User: The target is an RNA-binding S4 domain-containing protein from Alphaproteobacteria.

Target sequence: MTPNPAEDRAERLDKWLWQARFFKSRSIAAKAIQERRVRVNQAVVTKTHHKVRRGDVLTFAQGANVRVIEVQDCATTRGPAVVARLLYTDLLADGPKPKERAAAGEAWAAV

Starting minibinder: MSEEEELELLQREARAFARFHRILTELAYEAADAGDDEGTRRITRIIDRAWDEFEARLIKFARRRA

Computed backbone of the complex, before any changes:
């Protein structure tokens, strides 16, 4: 089995959460991590530089809700919201559950 | 129970869990401020165990939907 390039890509947890638009800034994401509010693969992580990659499952409290997120990719920059949604799958999303980006024109509707 | 009903139940439980987590986190800070290291560790362990149990249910449900 050959390496998958997306599986080789890794990013800091604080930067990834900011790129995926779960937090408004890296500082806020870093604080949430340091306050033991973020779990990676069912274990609490407090190191803001912890590397995440495709297949990792992130669980965290966000406001009044709990998010369960599977990482799909890492970005080099913070893009618009429609691109940010391509970085992950929200495993508890409300509403219709699209299968694997069911249509190319549906990137904005991945909820 | 239908999948939709189970999701709604889990989302309600997630909101309750987030509140529980906030309360216990505040108690852990109070214990730490008081210098009660053992109490801080005990509260943290309770939070971690509750997460382990609830997260397992959430992931199991999510995998069934996939």
């Amino acid at each position: 089995m050959t390496p998958n390039p997306a599986e080789d890509r890794a990013e800091r947890l604080d930067k990834w959460l900011w790129q995926a638009r779960f937090f408004k800034s890296r500082s806020i994401a870093a604080k949430a991590i340091q306050e033991r509010r973020v779990r990676v693969n069912q274990a609490v992580v407090t190191k803001t530089h912890h590397k995440v990659r495709r297949g990792d499952v992130l669980t965290f409290a966000q406001g009044a809700n709990v998010r369960v997120i599977e990482v799909q990719d890492c970005a080099t920059t913070r893009g618009p919201a429609v691109v940010a949604r391509l970085l992950y799958t929200d495993l508890l999303a409300d509403g219709p559950k699209p299968k694997e980006r069911a249509a190319a024109g549906e990137a904005w509707a991945a909820v | 129970m239908s999948e939709e009903e189970e999701l709604e139940l889990l989302q309600r439980e997630a909101r309750a869990f987030a509140r529980f987590h906030r309360i216990l986190t505040e108690l852990a800070y109070e214990a730490a401020d008081a210098g009660d290291d053992e109490g801080t560790r005990r509260i943290t362990r309770i939070i971690d165990r509750a997460w382990d149990e609830f997260e397992a249910r959430l992931i199991k449900f999510a995998r069934r939907r996939a």

Advisor: All the structures and binding outcomes here are computed, not measured.

User: What happens with F to Y at position 17 and D to M at position 48?

Advisor: The pair brings a predicted loss. In the parent, the starting binder, F17 grazes target V66 and D48 forms a salt bridge with target R36. The variant cannot be placed reliably. Methionine has no charge to pair with arginine, a plausible cause, though the edits are not tested separately.

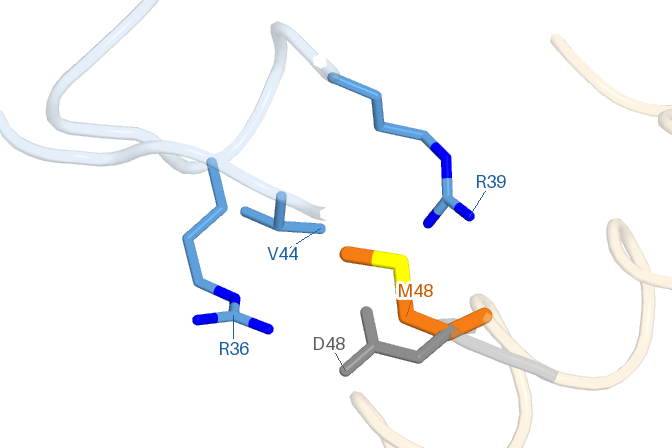
D to M at position 48, overlaid on the parent's pose near target R36, R39 and V44, with the old side chain gray, the new one orange and target residues blue. The close-ups each come from a single predicted structure, whose polar contacts are dashed; the text follows the consensus of the predictions, so the two can differ.

User: How about Q to L at position 11 with Y to H at position 29?

Advisor: Predicted binding is about level. Both sit in the binder's first helix. Q11 brushes target L92 and A93, and leucine still brushes L92. Histidine gives up Y29's faint contact with target E35. The parent stays.

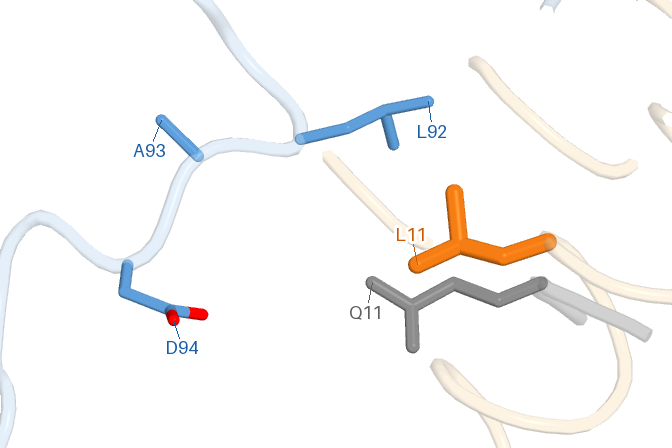
Q to L at position 11, beside target L92, A93 and D94.

User: And A to I at position 66?

Advisor: There is no real predicted change, so the edit is dropped. The binder's terminal alanine has no lasting target contact, and isoleucine only skims target E70. Binder H21 also comes to rest on target A61, without evident benefit.

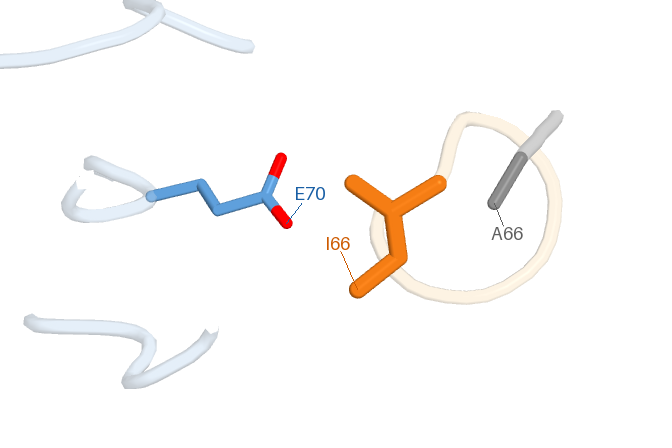
A to I at position 66 near target E70, with the parent overlaid on the new pose.

User: What does Q to I at position 11 do?

Advisor: It gives a predicted loss. Glutamine lies lightly against target L92 and A93, while the isoleucine design has no dependable pose. Leucine was tolerated, so greasiness alone is an unlikely cause. Isoleucine branches close to the backbone, which may suit this helix less well.

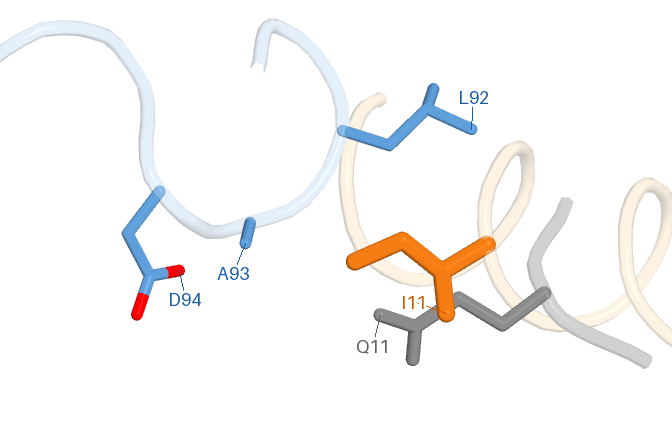
Q to I at position 11, near target L92, A93 and D94.

User: What about R to E at position 65?

Advisor: The prediction hardly moves. At the end of the binder's second helix, R65 grazes the target loop at L91, L92, A93 and G95, and glutamate lets go. Meanwhile binder L7, Q11 and I59 settle against target G95, L92 and V57 respectively, perhaps compensating. The parent is kept.

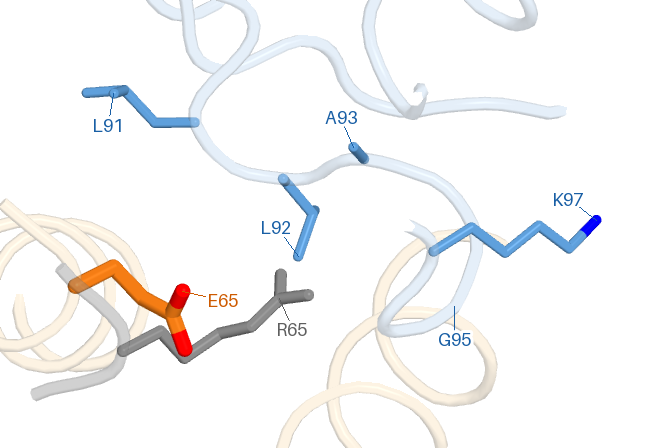
R to E at position 65, by target L91, L92, A93 and G95.

User: What follows from E to A at position 55?

Advisor: A predicted loss follows. From the binder's second helix, E55 makes a salt bridge with target R39, hydrogen bonds to T59 and lies against Q42 and T59. Alanine has neither the charge nor the reach, which probably explains why the modelled complex becomes uncertain.

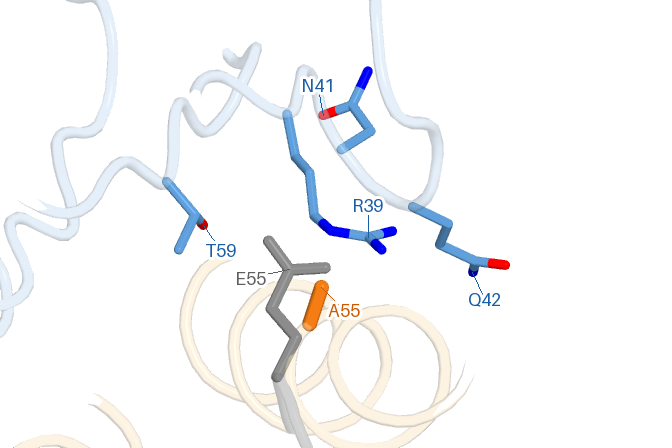
E to A at position 55, facing target R39, Q42 and T59.

User: Take A to G at position 18 with I to A at position 59.

Advisor: Together they produce a predicted loss. Binder A18 skims target G63, A64 and N65, and binder I59 rests on target Q42. With both trimmed, no trustworthy pose emerges. Each edit removes packing surface, and glycine can loosen a helix, so either could be responsible.

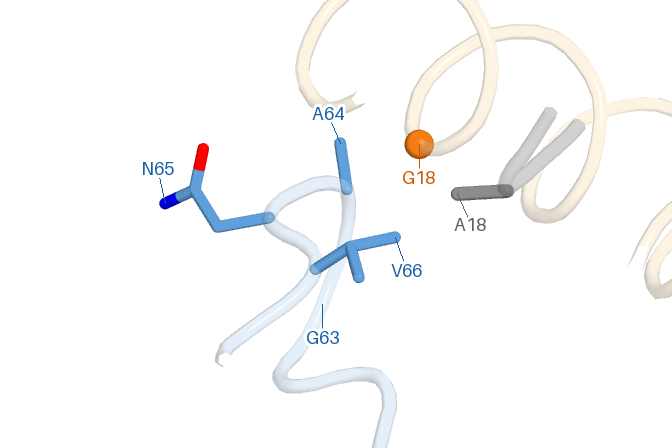
A to G at position 18, near target G63, A64, N65 and V66.

User: How does A to R at position 32 fare?

Advisor: This is a predicted gain, and the design becomes the parent. Neither alanine nor arginine makes sustained contact with the target from this spot in the first helix, so the contacts do not explain it.

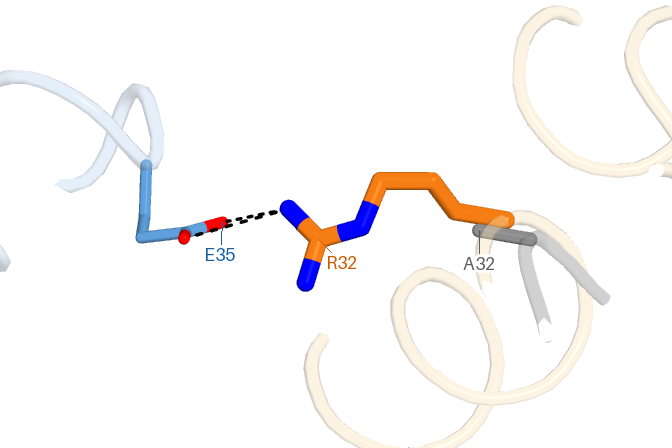
A to R at position 32, with target E35 drawn and the earlier binder overlaid on the new pose.

User: What about A to V at position 18 and R to E at position 22?

Advisor: The predicted gain is large, and both edits pass into the new parent. Binder A18 lies against target A64 and N65, whereas valine rests on A64 alone. Binder R22 grazes target G63, while glutamate grazes R37. Nearby, binder R15 meets target A64, and binder H21 leans on target R37 and hydrogen bonds to the backbone of E35. Valine may fit the loop more snugly, and an acid may suit the arginine-rich surface, but neither edit can be credited alone.

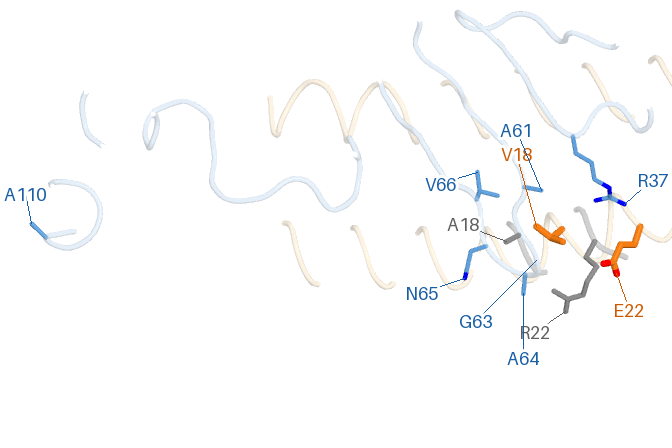
A to V at position 18 and R to E at position 22, with target R37, G63, A64 and N65.

User: And A to V at position 62 with R to I at position 65?

Advisor: They are roughly neutral in the prediction and are not kept. Valine extends binder A62's contact with target L91 to L92 as well. In this parent, R65 hydrogen bonds to the backbone of target L92 and D94, while isoleucine lies against G95 and P96. Added nonpolar contact may offset the lost bonds.

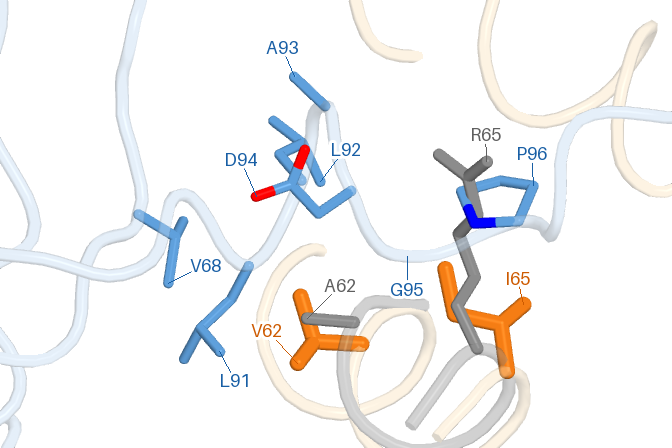
A to V at position 62 and R to I at position 65, along target L91 to P96.

User: What comes of H to G at position 21 and D to Y at position 52?

Advisor: A large predicted loss results. Binder H21 bonds to the backbone of target E35 and rests on R37, and binder D52 forms a salt bridge with target R39. Glycine has no side chain and tyrosine no charge, so both anchors presumably go. The variant has no reliable placement.

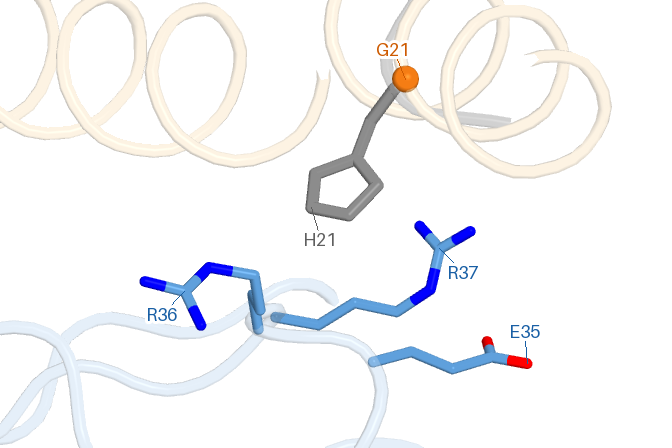
H to G at position 21, overlaid on the parent's pose by target E35, R36 and R37.

User: What about H to Y at position 21 alone?

Advisor: It comes out as a predicted loss. Tyrosine only brushes target R36 and R37, without histidine's bond to the E35 backbone. Binder T25 and Y29 also leave target E35, and binder W51 loses its bond to the backbone of target R36. Histidine's size and bonding geometry seem to help seat this whole region.

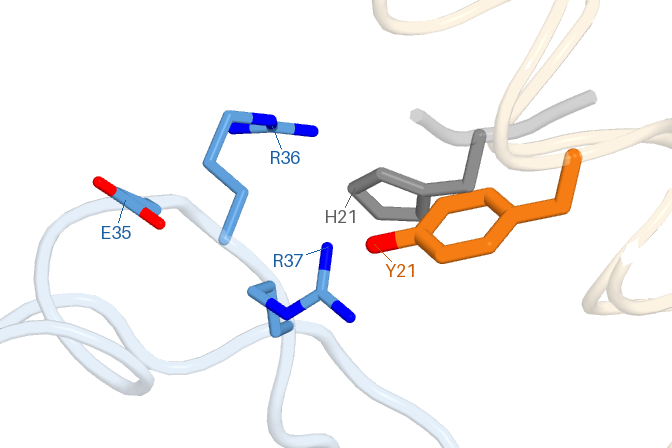
H to Y at position 21, beside target E35, R36 and R37.

User: How do E to Y at position 3 and Y to D at position 29 do?

Advisor: The result is a predicted loss. Binder E3 has no steady partner, whereas tyrosine bonds to the backbone of target L92 and G95 and lies on G95. Binder E55 adds packing against target R39, but binder R65 loses its bond to target L92. Aspartate abandons Y29's hydrogen bond and packing with target E35, and may be repelled by that acid. The edits' shares are unresolved.

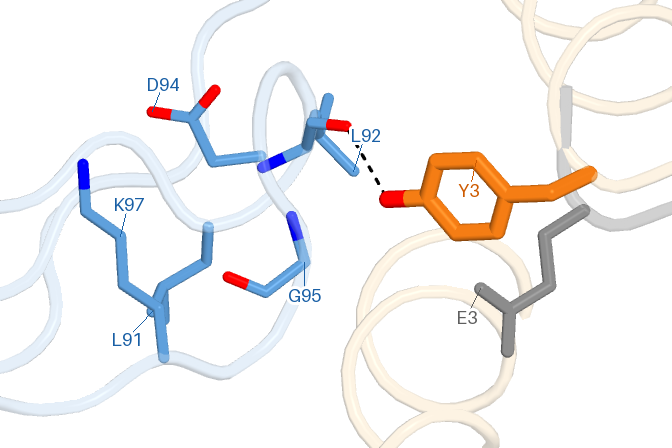
E to Y at position 3, near target L92, D94 and G95.

User: And A to S at position 14?

Advisor: Predicted binding holds steady, and the parent stands. Alanine and serine both sit against target V66, suggesting that either small side chain fits.

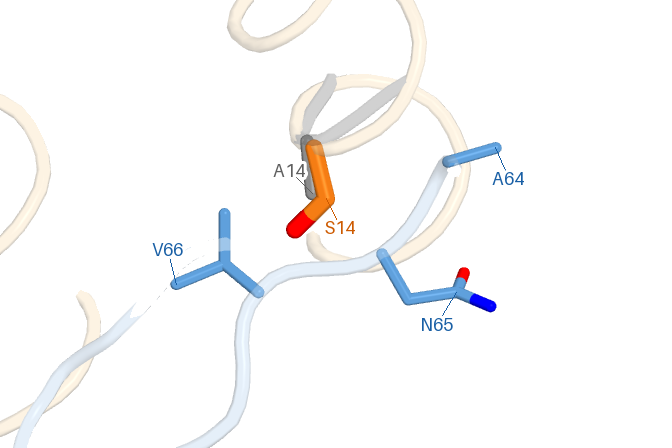
A to S at position 14, by target A64, N65 and V66.

User: What about L to M at position 7 with W to Y at position 51?

Advisor: The prediction is essentially unchanged, so neither is adopted. Methionine loosens binder L7's contact with target L92. Binder W51 bonds to the backbone of target R36 and lies against R37, R39, F60 and V66. Tyrosine instead bonds to the backbone of R37 and A61 and lies against R37, R39 and T59. Binder H21 shifts its backbone bond from target E35 to R36. Another aromatic hydrogen-bond donor apparently serves at position 51.

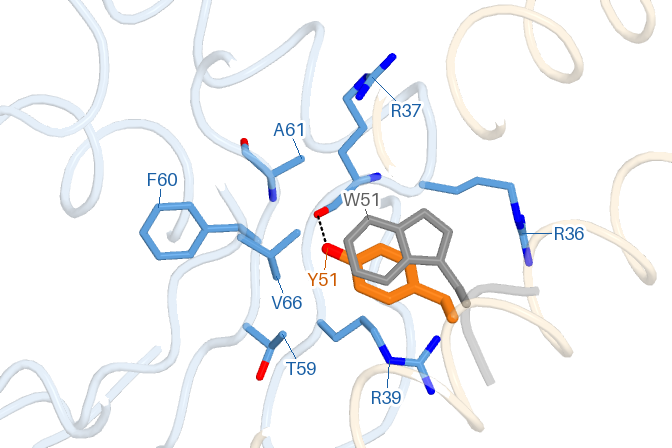
W to Y at position 51, among target R36, R37, R39, T59, F60, A61 and V66.

User: What does E to N at position 3 do?

Advisor: It makes little predicted difference and is set aside. Neither side chain keeps hold of the target from the start of the first helix.

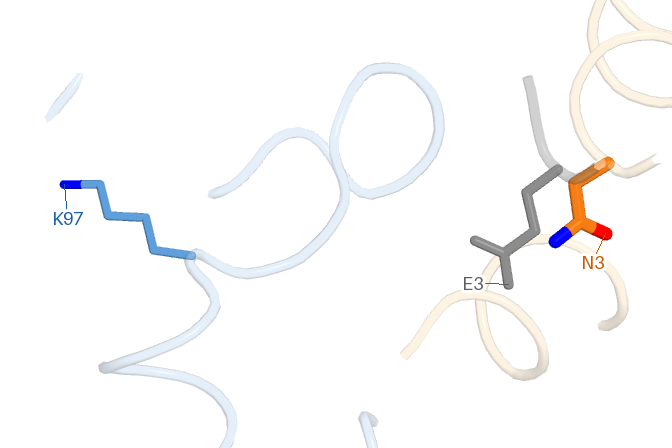
E to N at position 3, with target K97.

User: How about T to H at position 25 and R to S at position 65?

Advisor: The pair suffers a large predicted loss. Histidine keeps binder T25's contact with target E35 and bonds to its backbone, while binder H21 loses that bond. Binder W51 loses its bond to target R36 and its packing on R37, although binder E22 gains a salt bridge with R37. Serine trades binder R65's backbone bonds for a faint touch on target P98. Since other replacements at 65 were tolerated, the new histidine displacing H21 is the likelier cause, though unproven.

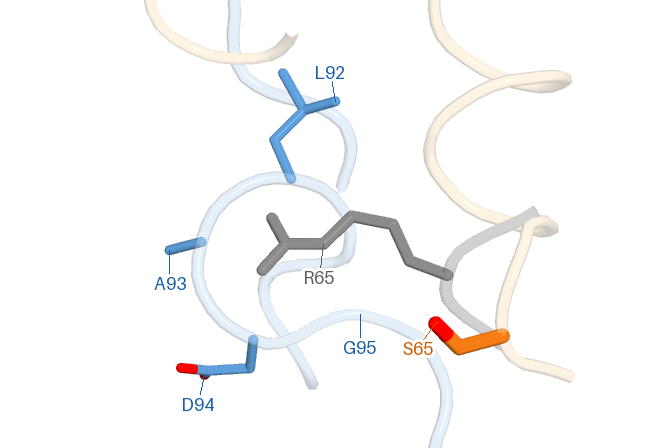
R to S at position 65, near target L92, A93, D94 and G95.

User: And E to Y at position 22 with E to G at position 55?

Advisor: Here the predicted loss is large. Where binder E22 grazes target R37, tyrosine rests on it and forms a hydrogen bond. Binder D48 gains a backbone hydrogen bond with target R39, and binder W51 reaches target A61. Glycine, however, gives up all of E55's contacts with target R39, Q42 and T59. Given the alanine result, that probably dominates.

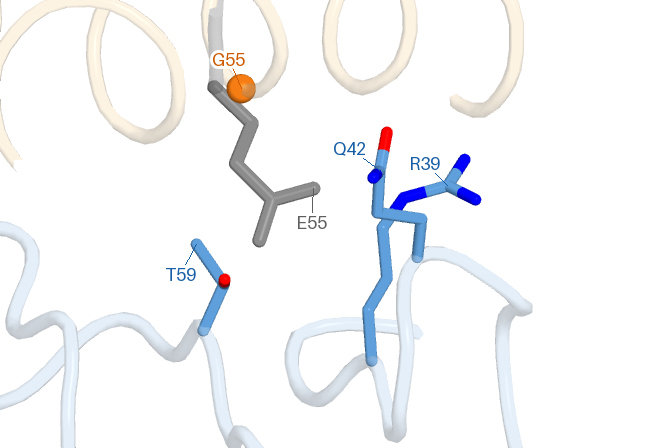
E to G at position 55, opposite target R39, Q42 and T59.

User: What happens with Y to R at position 29 and E to Y at position 55?

Advisor: They lead to a large predicted loss. Arginine loses binder Y29's hold on target E35, despite its complementary charge. Tyrosine at 55 lies against target R39, T59, F60 and V66, but lacks glutamate's salt bridge and hydrogen bond. Binder D48 gains a backbone bond with target R39, while binder W51 loses its hold on target R36, R37 and R39. The new ring may crowd W51, though both edits could contribute.

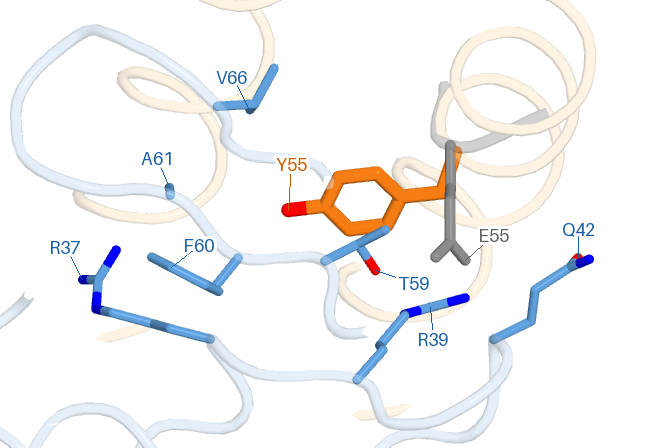
E to Y at position 55, among target R39, Q42, T59, F60 and V66.

User: Which design is best overall?

Advisor: The one with A to V at position 18, R to E at position 22 and A to R at position 32. It shows a large predicted gain over the start, with a confidently modelled interface.

Its sequence: MSEEEELELLQREARAFVRFHEILTELAYEARDAGDDEGTRRITRIIDRAWDEFEARLIKFARRRA

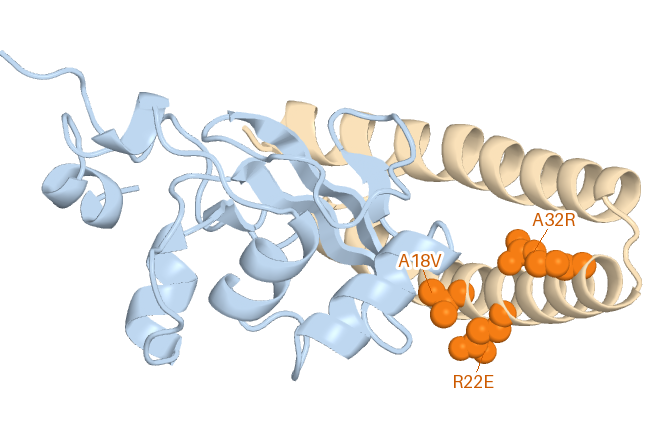
The whole final complex, with the target pale blue, the binder pale orange and side chains that differ from the start as orange spheres.

User: What does this target want from a binder?

Advisor: The predictions favor acids on the second helix facing the target's arginines: D48 for R36, and D52 and E55 for R39. The evidence is clearest for E55, which also bonds to target T59. Position 51 suits an aromatic that can bond to the target's backbone, either tryptophan or tyrosine.

On the first helix, they favor H21 by target E35 and R37, with T25 and Y29 alongside E35. V18 with E22 is favored as a pair, and R32 helps for reasons the contacts leave open.

Nonpolar contacts complete the modelled interface. Binder A14, F54 and L58 cover target V66, with a small residue sufficing at 14, and binder L7, F61 and A62 meet the target's L91 and L92 loop. Positions 3, 65 and 66 tolerate some variation.

The predictions argue against removing the second helix's acids, replacing H21 or putting isoleucine at 11. From paired edits only, they also caution against bulk at 25, charge at 29 and glycine in the helices.